The starting design is a helical minibinder of 84 residues, set against a TIGR01244 family protein from Alphaproteobacteria. Its first two helices lie across a target loop and the helices beside it. All structures here are predictions, and every change in binding is a computer's estimate from a modelled interface rather than a measurement.

Target: MADIRQVSERFWVAPQIQLQDFPQLATQGFQHIINNRPDGESPDQPTSAASAAAAQAAGMTYLHAPFVGHPTADAVRAVLNASGKTLAYCRSGTRSVTAWAMSEASQGEEAQFIVEAASDAGYNLASMSNLLKQLGAK

Starting design: QRELTREERNFLGFMEVPLESLERRVAGLPEEEARRRFEELGRALREEFEKFFGDRNEDFWRRLERRFERRKRRFLERHRRRNQ

Along the binder's first helix, Arg6, Glu7 and Asn10 meet the target's Val68, while Phe14, Val17 and Pro18 cover a largely nonpolar patch that includes the target's Met102, Leu131 and Leu135. The binder's Ser21 and Arg25 hydrogen-bond to target backbone. From its second helix, Glu48, Lys51 and Phe52 reach the target's His70, Ser127 and Gly69, respectively. Mutations are always in the binder, and each variant is built on and compared with the running best.

The first variant changes arginine 6 to leucine and phenylalanine 11 to histidine. The arginine rests on the target's Val68, and the phenylalanine grazes its His70. The pair is expected to hurt greatly, and the model cannot place the binder reliably. Either the lost charge or the more polar ring could be responsible.

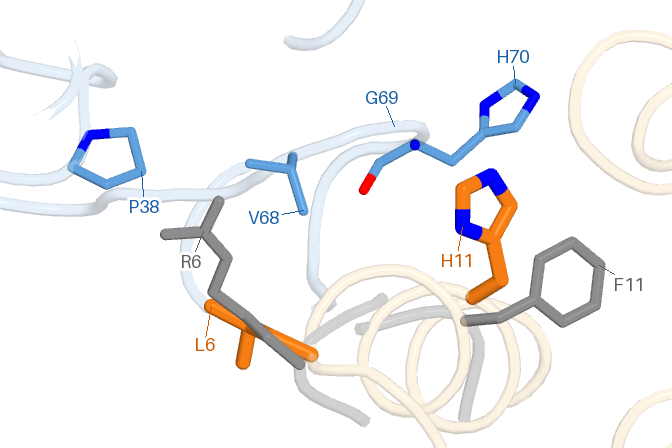
Arginine 6 to leucine and phenylalanine 11 to histidine, with old side chains gray, new ones orange, and the target's Pro38, Val68, Gly69 and His70 blue. These views use one predicted model apiece and draw its polar contacts as dashes; a bond that most other predictions lack is treated as absent in the text.

Arginine 6 to isoleucine comes with phenylalanine 14 to tyrosine and arginine 25 to aspartate. Phe14 sits among the target's His70, Pro71, Met102 and Leu131, and Arg25 bonds to the target backbone at Gln134. This is a much poorer predicted binder, with no dependable pose. Aspartate cannot donate arginine's hydrogen bond, though that is only one possible cause.

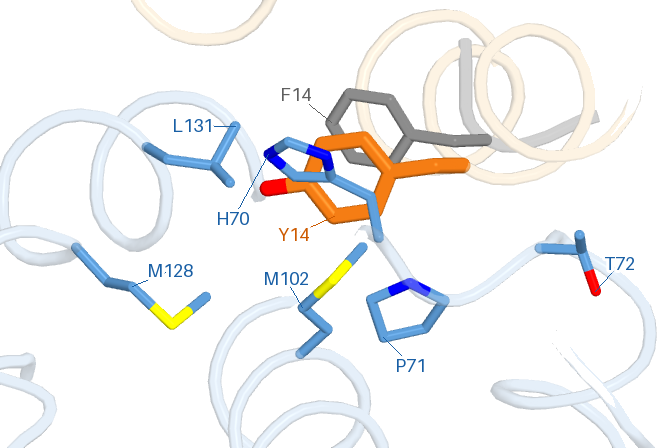
Phenylalanine 14 to tyrosine, overlaid on the earlier pose, near the target's His70, Pro71, Met102 and Leu131.

Phenylalanine 53 to tryptophan alters a second-helix residue with no lasting target contact. It is expected to help and joins the running best. Tryptophan also stays off the target, but the binder's Phe11 now packs against the target's His70 and its Glu47 bonds to the target's Asn130, while a backbone bond from binder Gly13 to target Ala73 disappears. The larger ring may act indirectly, by adjusting how the helices sit.

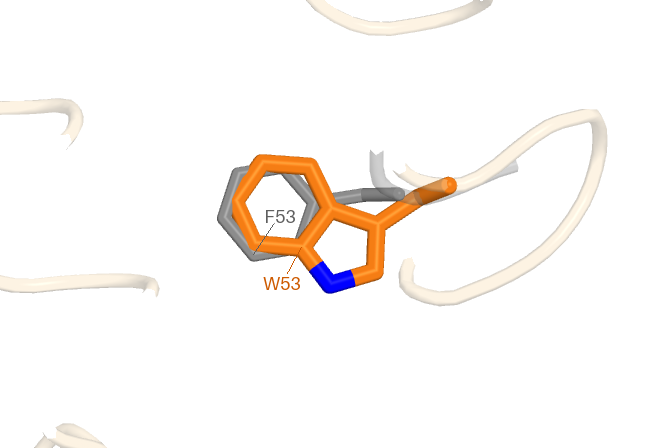
Phenylalanine 53 to tryptophan, with no target residue near enough to draw.

Arginine 6 to leucine is next paired with phenylalanine 14 to tyrosine, altering the contacts with the target's Val68 and the patch around its Met102. The result is a far poorer predicted binder whose placement is uncertain. Burying a hydroxyl in nonpolar surroundings may be costly, but the leucine's effect cannot be separated out.

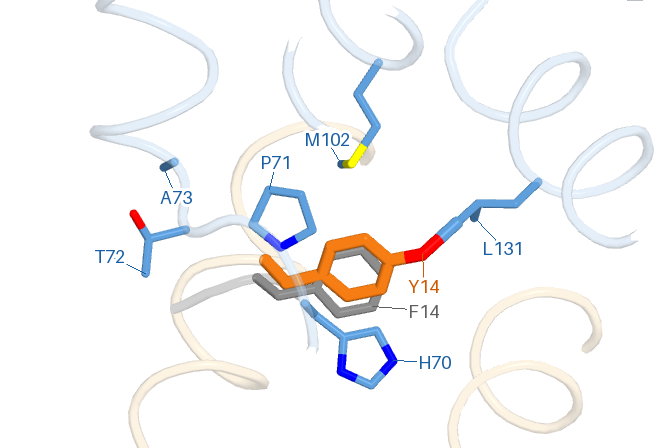
Phenylalanine 14 to tyrosine beside the target's His70, Pro71, Met102 and Leu131.

Another variant combines phenylalanine 14 to leucine, serine 21 to histidine and alanine 44 to glutamine. Besides the ring on that patch, it replaces a serine bonded to the backbone of the target's Leu135 and an alanine skimming the target's Asn130 and Gln134. These mutations are expected to hurt badly, and no clear pose emerges. Leucine may underfill the ring's space, while the larger residues may crowd theirs.

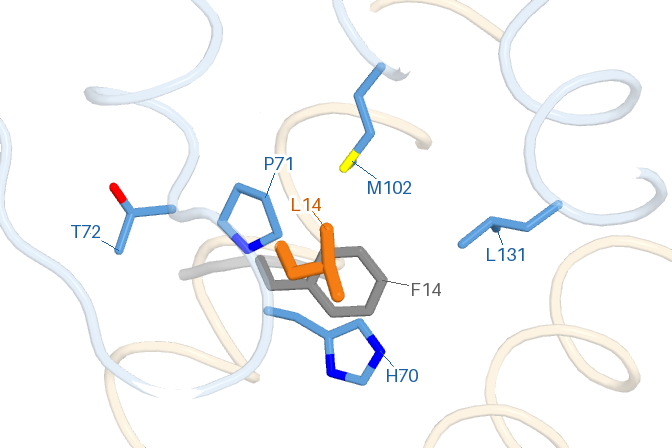
Phenylalanine 14 to leucine near the target's His70, Pro71, Met102 and Leu131.

On the second helix, glutamate 47 to leucine and glutamate 48 to aspartate replace the hydrogen-bond partners of the target's Asn130 and His70, respectively. The variant is a much poorer predicted binder, without a settled pose. Leucine's side chain cannot hydrogen-bond, and aspartate may be too short to reach the histidine.

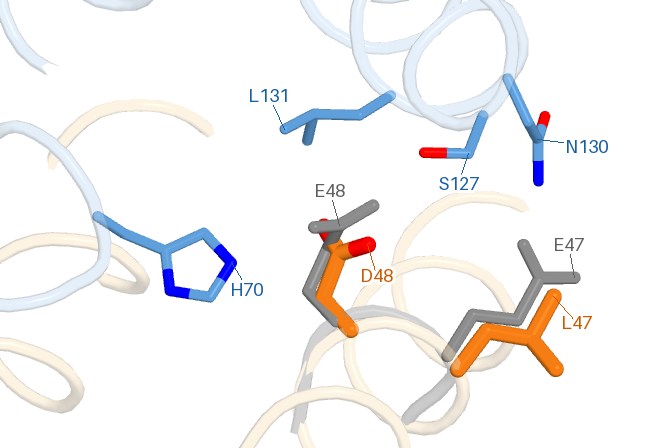
Glutamate 47 to leucine and glutamate 48 to aspartate, overlaid on the earlier pose, with the target's His70, Asn130 and Leu131.

Phenylalanine 14 to tryptophan, on the Met102 patch of the target, accompanies glutamate 40 to leucine, where the glutamate brushes the target's Gln134. Together they are expected to hurt severely, leaving the binding mode unresolved. The double ring may be too large for the site, although the leucine could also contribute.

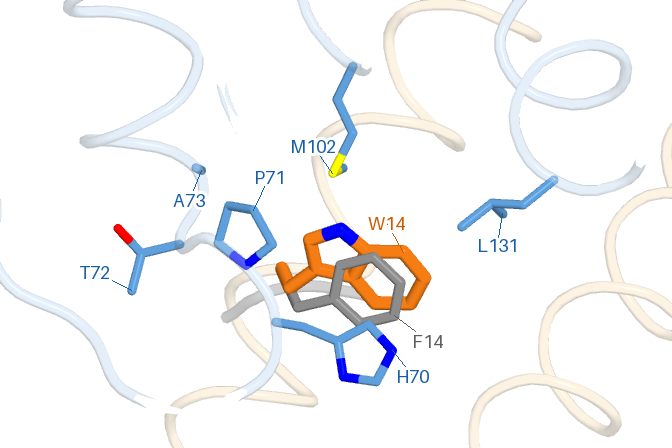
Phenylalanine 14 to tryptophan among the target's His70, Pro71, Met102 and Leu131.

Phenylalanine 14 to threonine, glutamate 47 to histidine and glutamate 48 to isoleucine alter residues that bond to the target's Asn130 or cover its His70 and Leu131. A far poorer predicted binder results, again with no trustworthy pose. The histidine of the target plausibly loses both its aromatic neighbour at position 14 and its acidic partner.

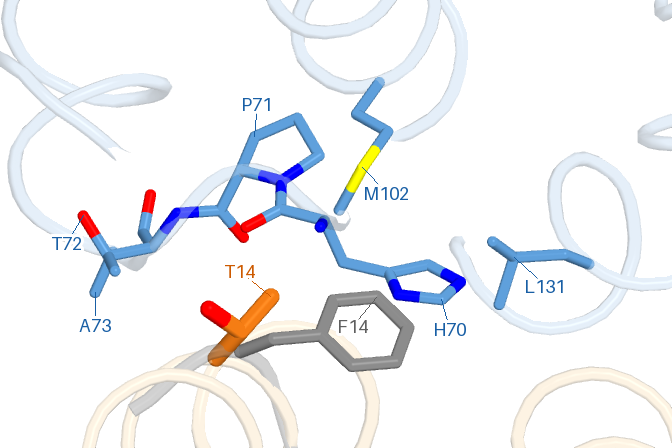
Phenylalanine 14 to threonine, overlaid on the earlier pose, near the target's His70, Pro71, Met102 and Leu131.

Phenylalanine 14 to leucine returns with alanine 44 to valine and lysine 51 to glutamate. Ala44 lies at the edge of the interface, while Lys51 leans on the target's Ser127 and bonds to its backbone. The combination is expected to hurt greatly and cannot be positioned with confidence. Glutamate cannot donate that bond, and the smaller residue at position 14 may add to the loss.

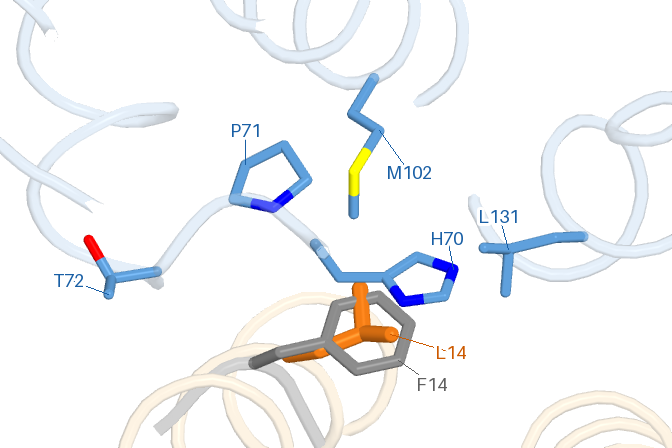
Phenylalanine 14 to leucine beside the target's His70, Pro71, Met102 and Leu131.

Lysine 51 to arginine alone keeps a positive charge at the contact with the target's Ser127. It gives a much poorer predicted binder, with no reliable pose. Charge is apparently insufficient, perhaps because arginine's broad, flat tip fits differently from lysine's compact amine.

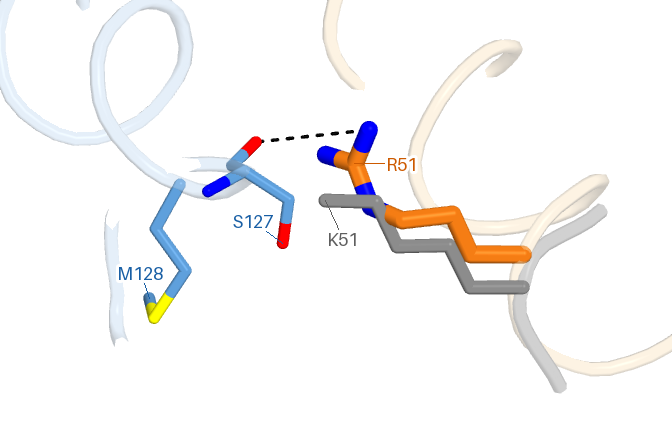
Lysine 51 to arginine next to the target's Ser127 and Met128.

Glutamate 40 to arginine reverses a charge in glancing contact with the target's Gln134. This is expected to hurt. The arginine touches Gln134 just as lightly, so the contacts do not explain the loss.

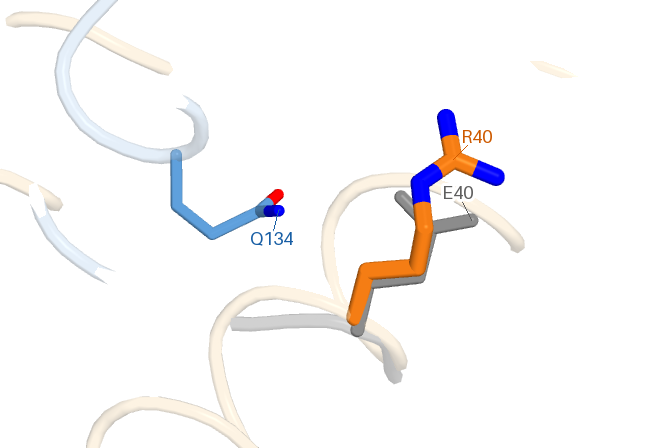
Glutamate 40 to arginine near the target's Gln134.

Proline 18 to aspartate, arginine 37 to threonine and lysine 51 to tryptophan replace residues that respectively rest on the target's Leu135, graze its Gln134 and bond to its Ser127. The variant is a far poorer predicted binder and finds no convincing pose. A charge against leucine and the loss of the lysine are both plausible causes.

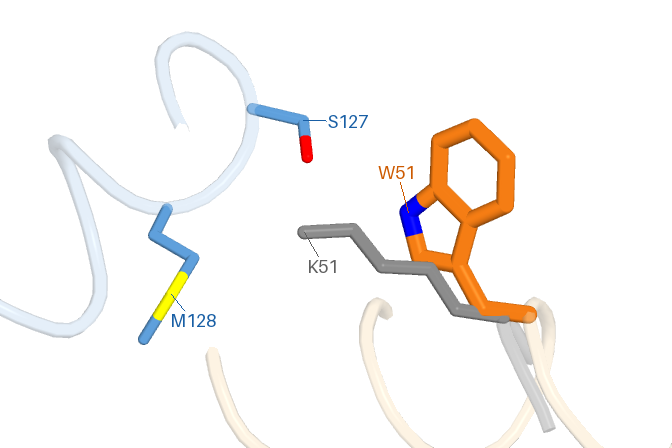
Lysine 51 to tryptophan, overlaid on the earlier pose, with the target's Ser127 and Met128.

Lysine 51 to threonine puts a short polar residue in place of the partner of the target's Ser127. It is expected to hurt badly, and the pose becomes uncertain. Threonine probably lacks the reach; taken with the arginine result, this suggests that both lysine's length and its tip matter.

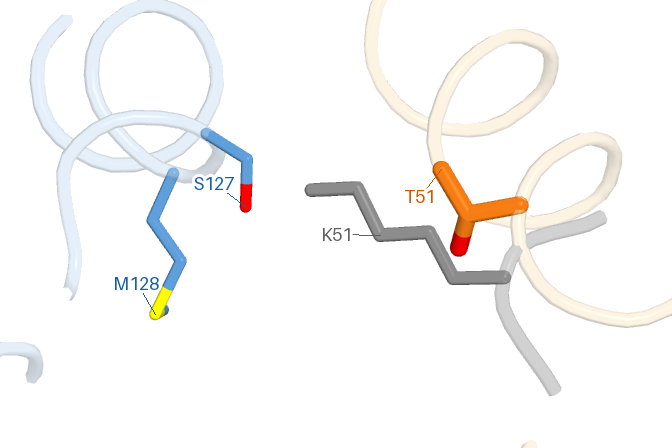
Lysine 51 to threonine beside the target's Ser127 and Met128.

Arginine 6 to glutamine changes only the residue lying on the target's Val68. The outcome is a much poorer predicted binder that the model cannot place securely. Glutamine may offer the valine too little nonpolar surface, though the contacts hardly explain so large an effect.

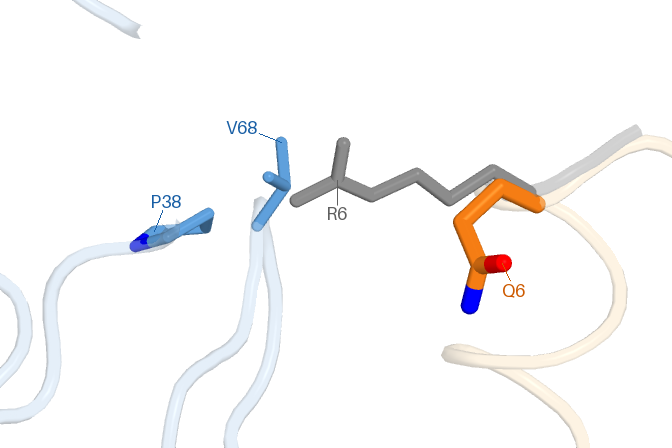
Arginine 6 to glutamine near the target's Pro38 and Val68.

Asparagine 10 to aspartate, valine 17 to alanine and proline 18 to phenylalanine all fall on the first helix. The asparagine packs against the target's Phe67 and Val68 and bonds to the backbone of Val68 and His70. The valine touches the target's Ala73, Val76, Met102 and Leu135, and the proline its Leu135. The set is expected to help, and all three are carried forward.

The binder's Asp10 keeps the Val68 bond, loses the His70 bond, and packs against the target's Phe67 and Thr72. Its Ala17 touches only the target's Ala73, while Phe18 spreads over the target's Met102, Leu131, Gln134 and Leu135. Elsewhere, binder Phe52 gains contact with target His70, and binder Glu47 releases target Asn130. Alanine may make room for the ring, and removing proline may steady the helix, but no mutation is tested separately.

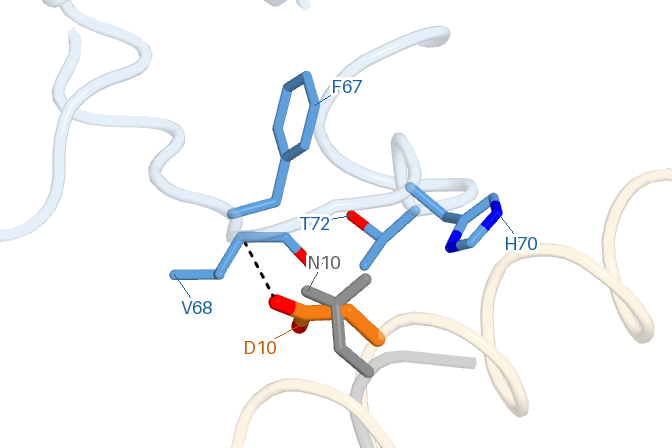
Asparagine 10 to aspartate with the target's Phe67, Val68, His70 and Thr72.

Arginine 6 to valine is combined with phenylalanine 52 to tyrosine. The arginine now lies against the target's Pro38 and Val68, and the phenylalanine against its Gly69 and His70. This is a better predicted binder and becomes the running best. Valine retains only the Val68 contact, and tyrosine keeps both of the ring's partners. The contacts do not show which mutation brings the gain, but arginine is evidently not essential at position 6.

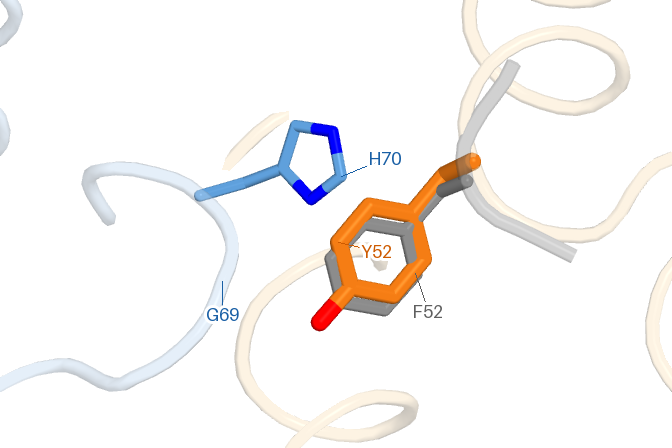
Phenylalanine 52 to tyrosine against the target's Gly69 and His70.

Alanine 34 to valine, in the binder's second helix, and arginine 73 to glutamate, in its third, change residues with no persistent target contact. Predicted binding is essentially unchanged, and neither is kept. Both new residues also stay clear of the target, which probably explains the tolerance.

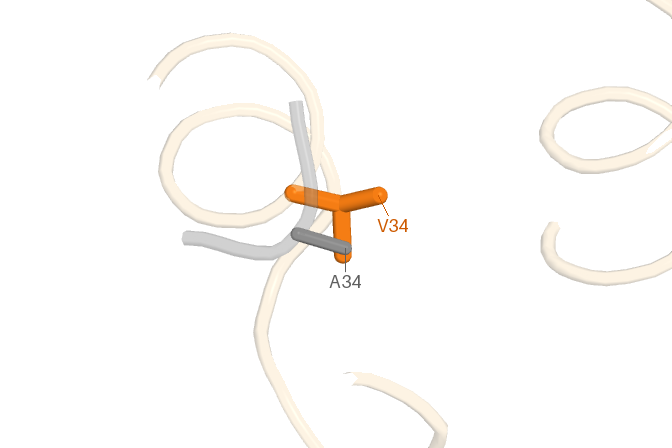
Alanine 34 to valine, with no target residue close enough to show.

Phenylalanine 11 to methionine and tyrosine 52 to aspartate remove two rings that touch the target's His70, the tyrosine also covering its Gly69. The pair is expected to hurt greatly, and no firm pose remains. A flexible chain and a small acid probably cover this loop less well than aromatic rings.

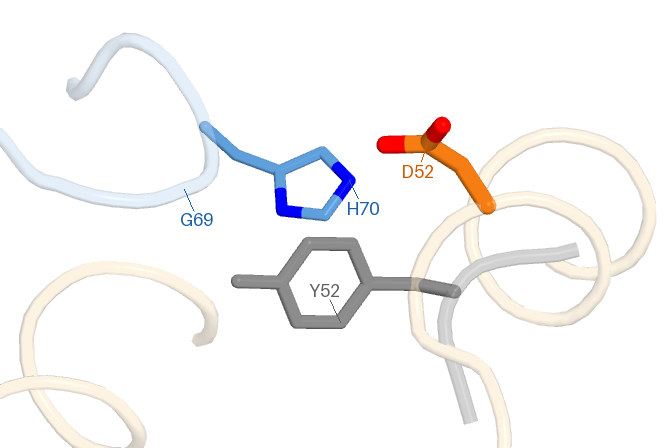
Tyrosine 52 to aspartate, overlaid on the earlier pose, near the target's Gly69 and His70.

The best design overall carries Val6, Asp10, Ala17, Phe18, Tyr52 and Trp53. It is a far better predicted binder than the start, and its interface is modelled with confidence.

Final design: QRELTVEERDFLGFMEAFLESLERRVAGLPEEEARRRFEELGRALREEFEKYWGDRNEDFWRRLERRFERRKRRFLERHRRRNQ

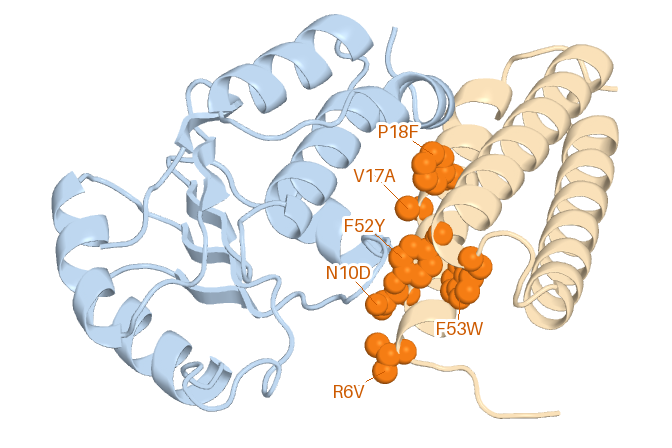
The final complex, with the target pale blue, the binder pale orange, and side chains that differ from the start as orange spheres.

For this target, the predictions favor surrounding its His70 with aromatic rings at binder positions 11, 14 and 52 and a hydrogen-bonding glutamate at 48. They favor covering the target's Met102, Leu131 and Leu135 with phenylalanine at binder position 18, beside a small alanine at 17. Near the target's Val68, binder Val6 and Asp10 work in the combinations tried. Lysine at 51, serine at 21 and arginine at 25 supply hydrogen bonds to target backbone, and tryptophan at 53 appears to help from outside the interface.

The clearest changes to avoid are arginine or threonine at binder position 51, glutamine at 6 and, less severely, arginine at 40, since each is expected to hurt on its own. Phe14 and Glu48 also seem best preserved: every variant replacing either is a far poorer predicted binder, although each carries other mutations too.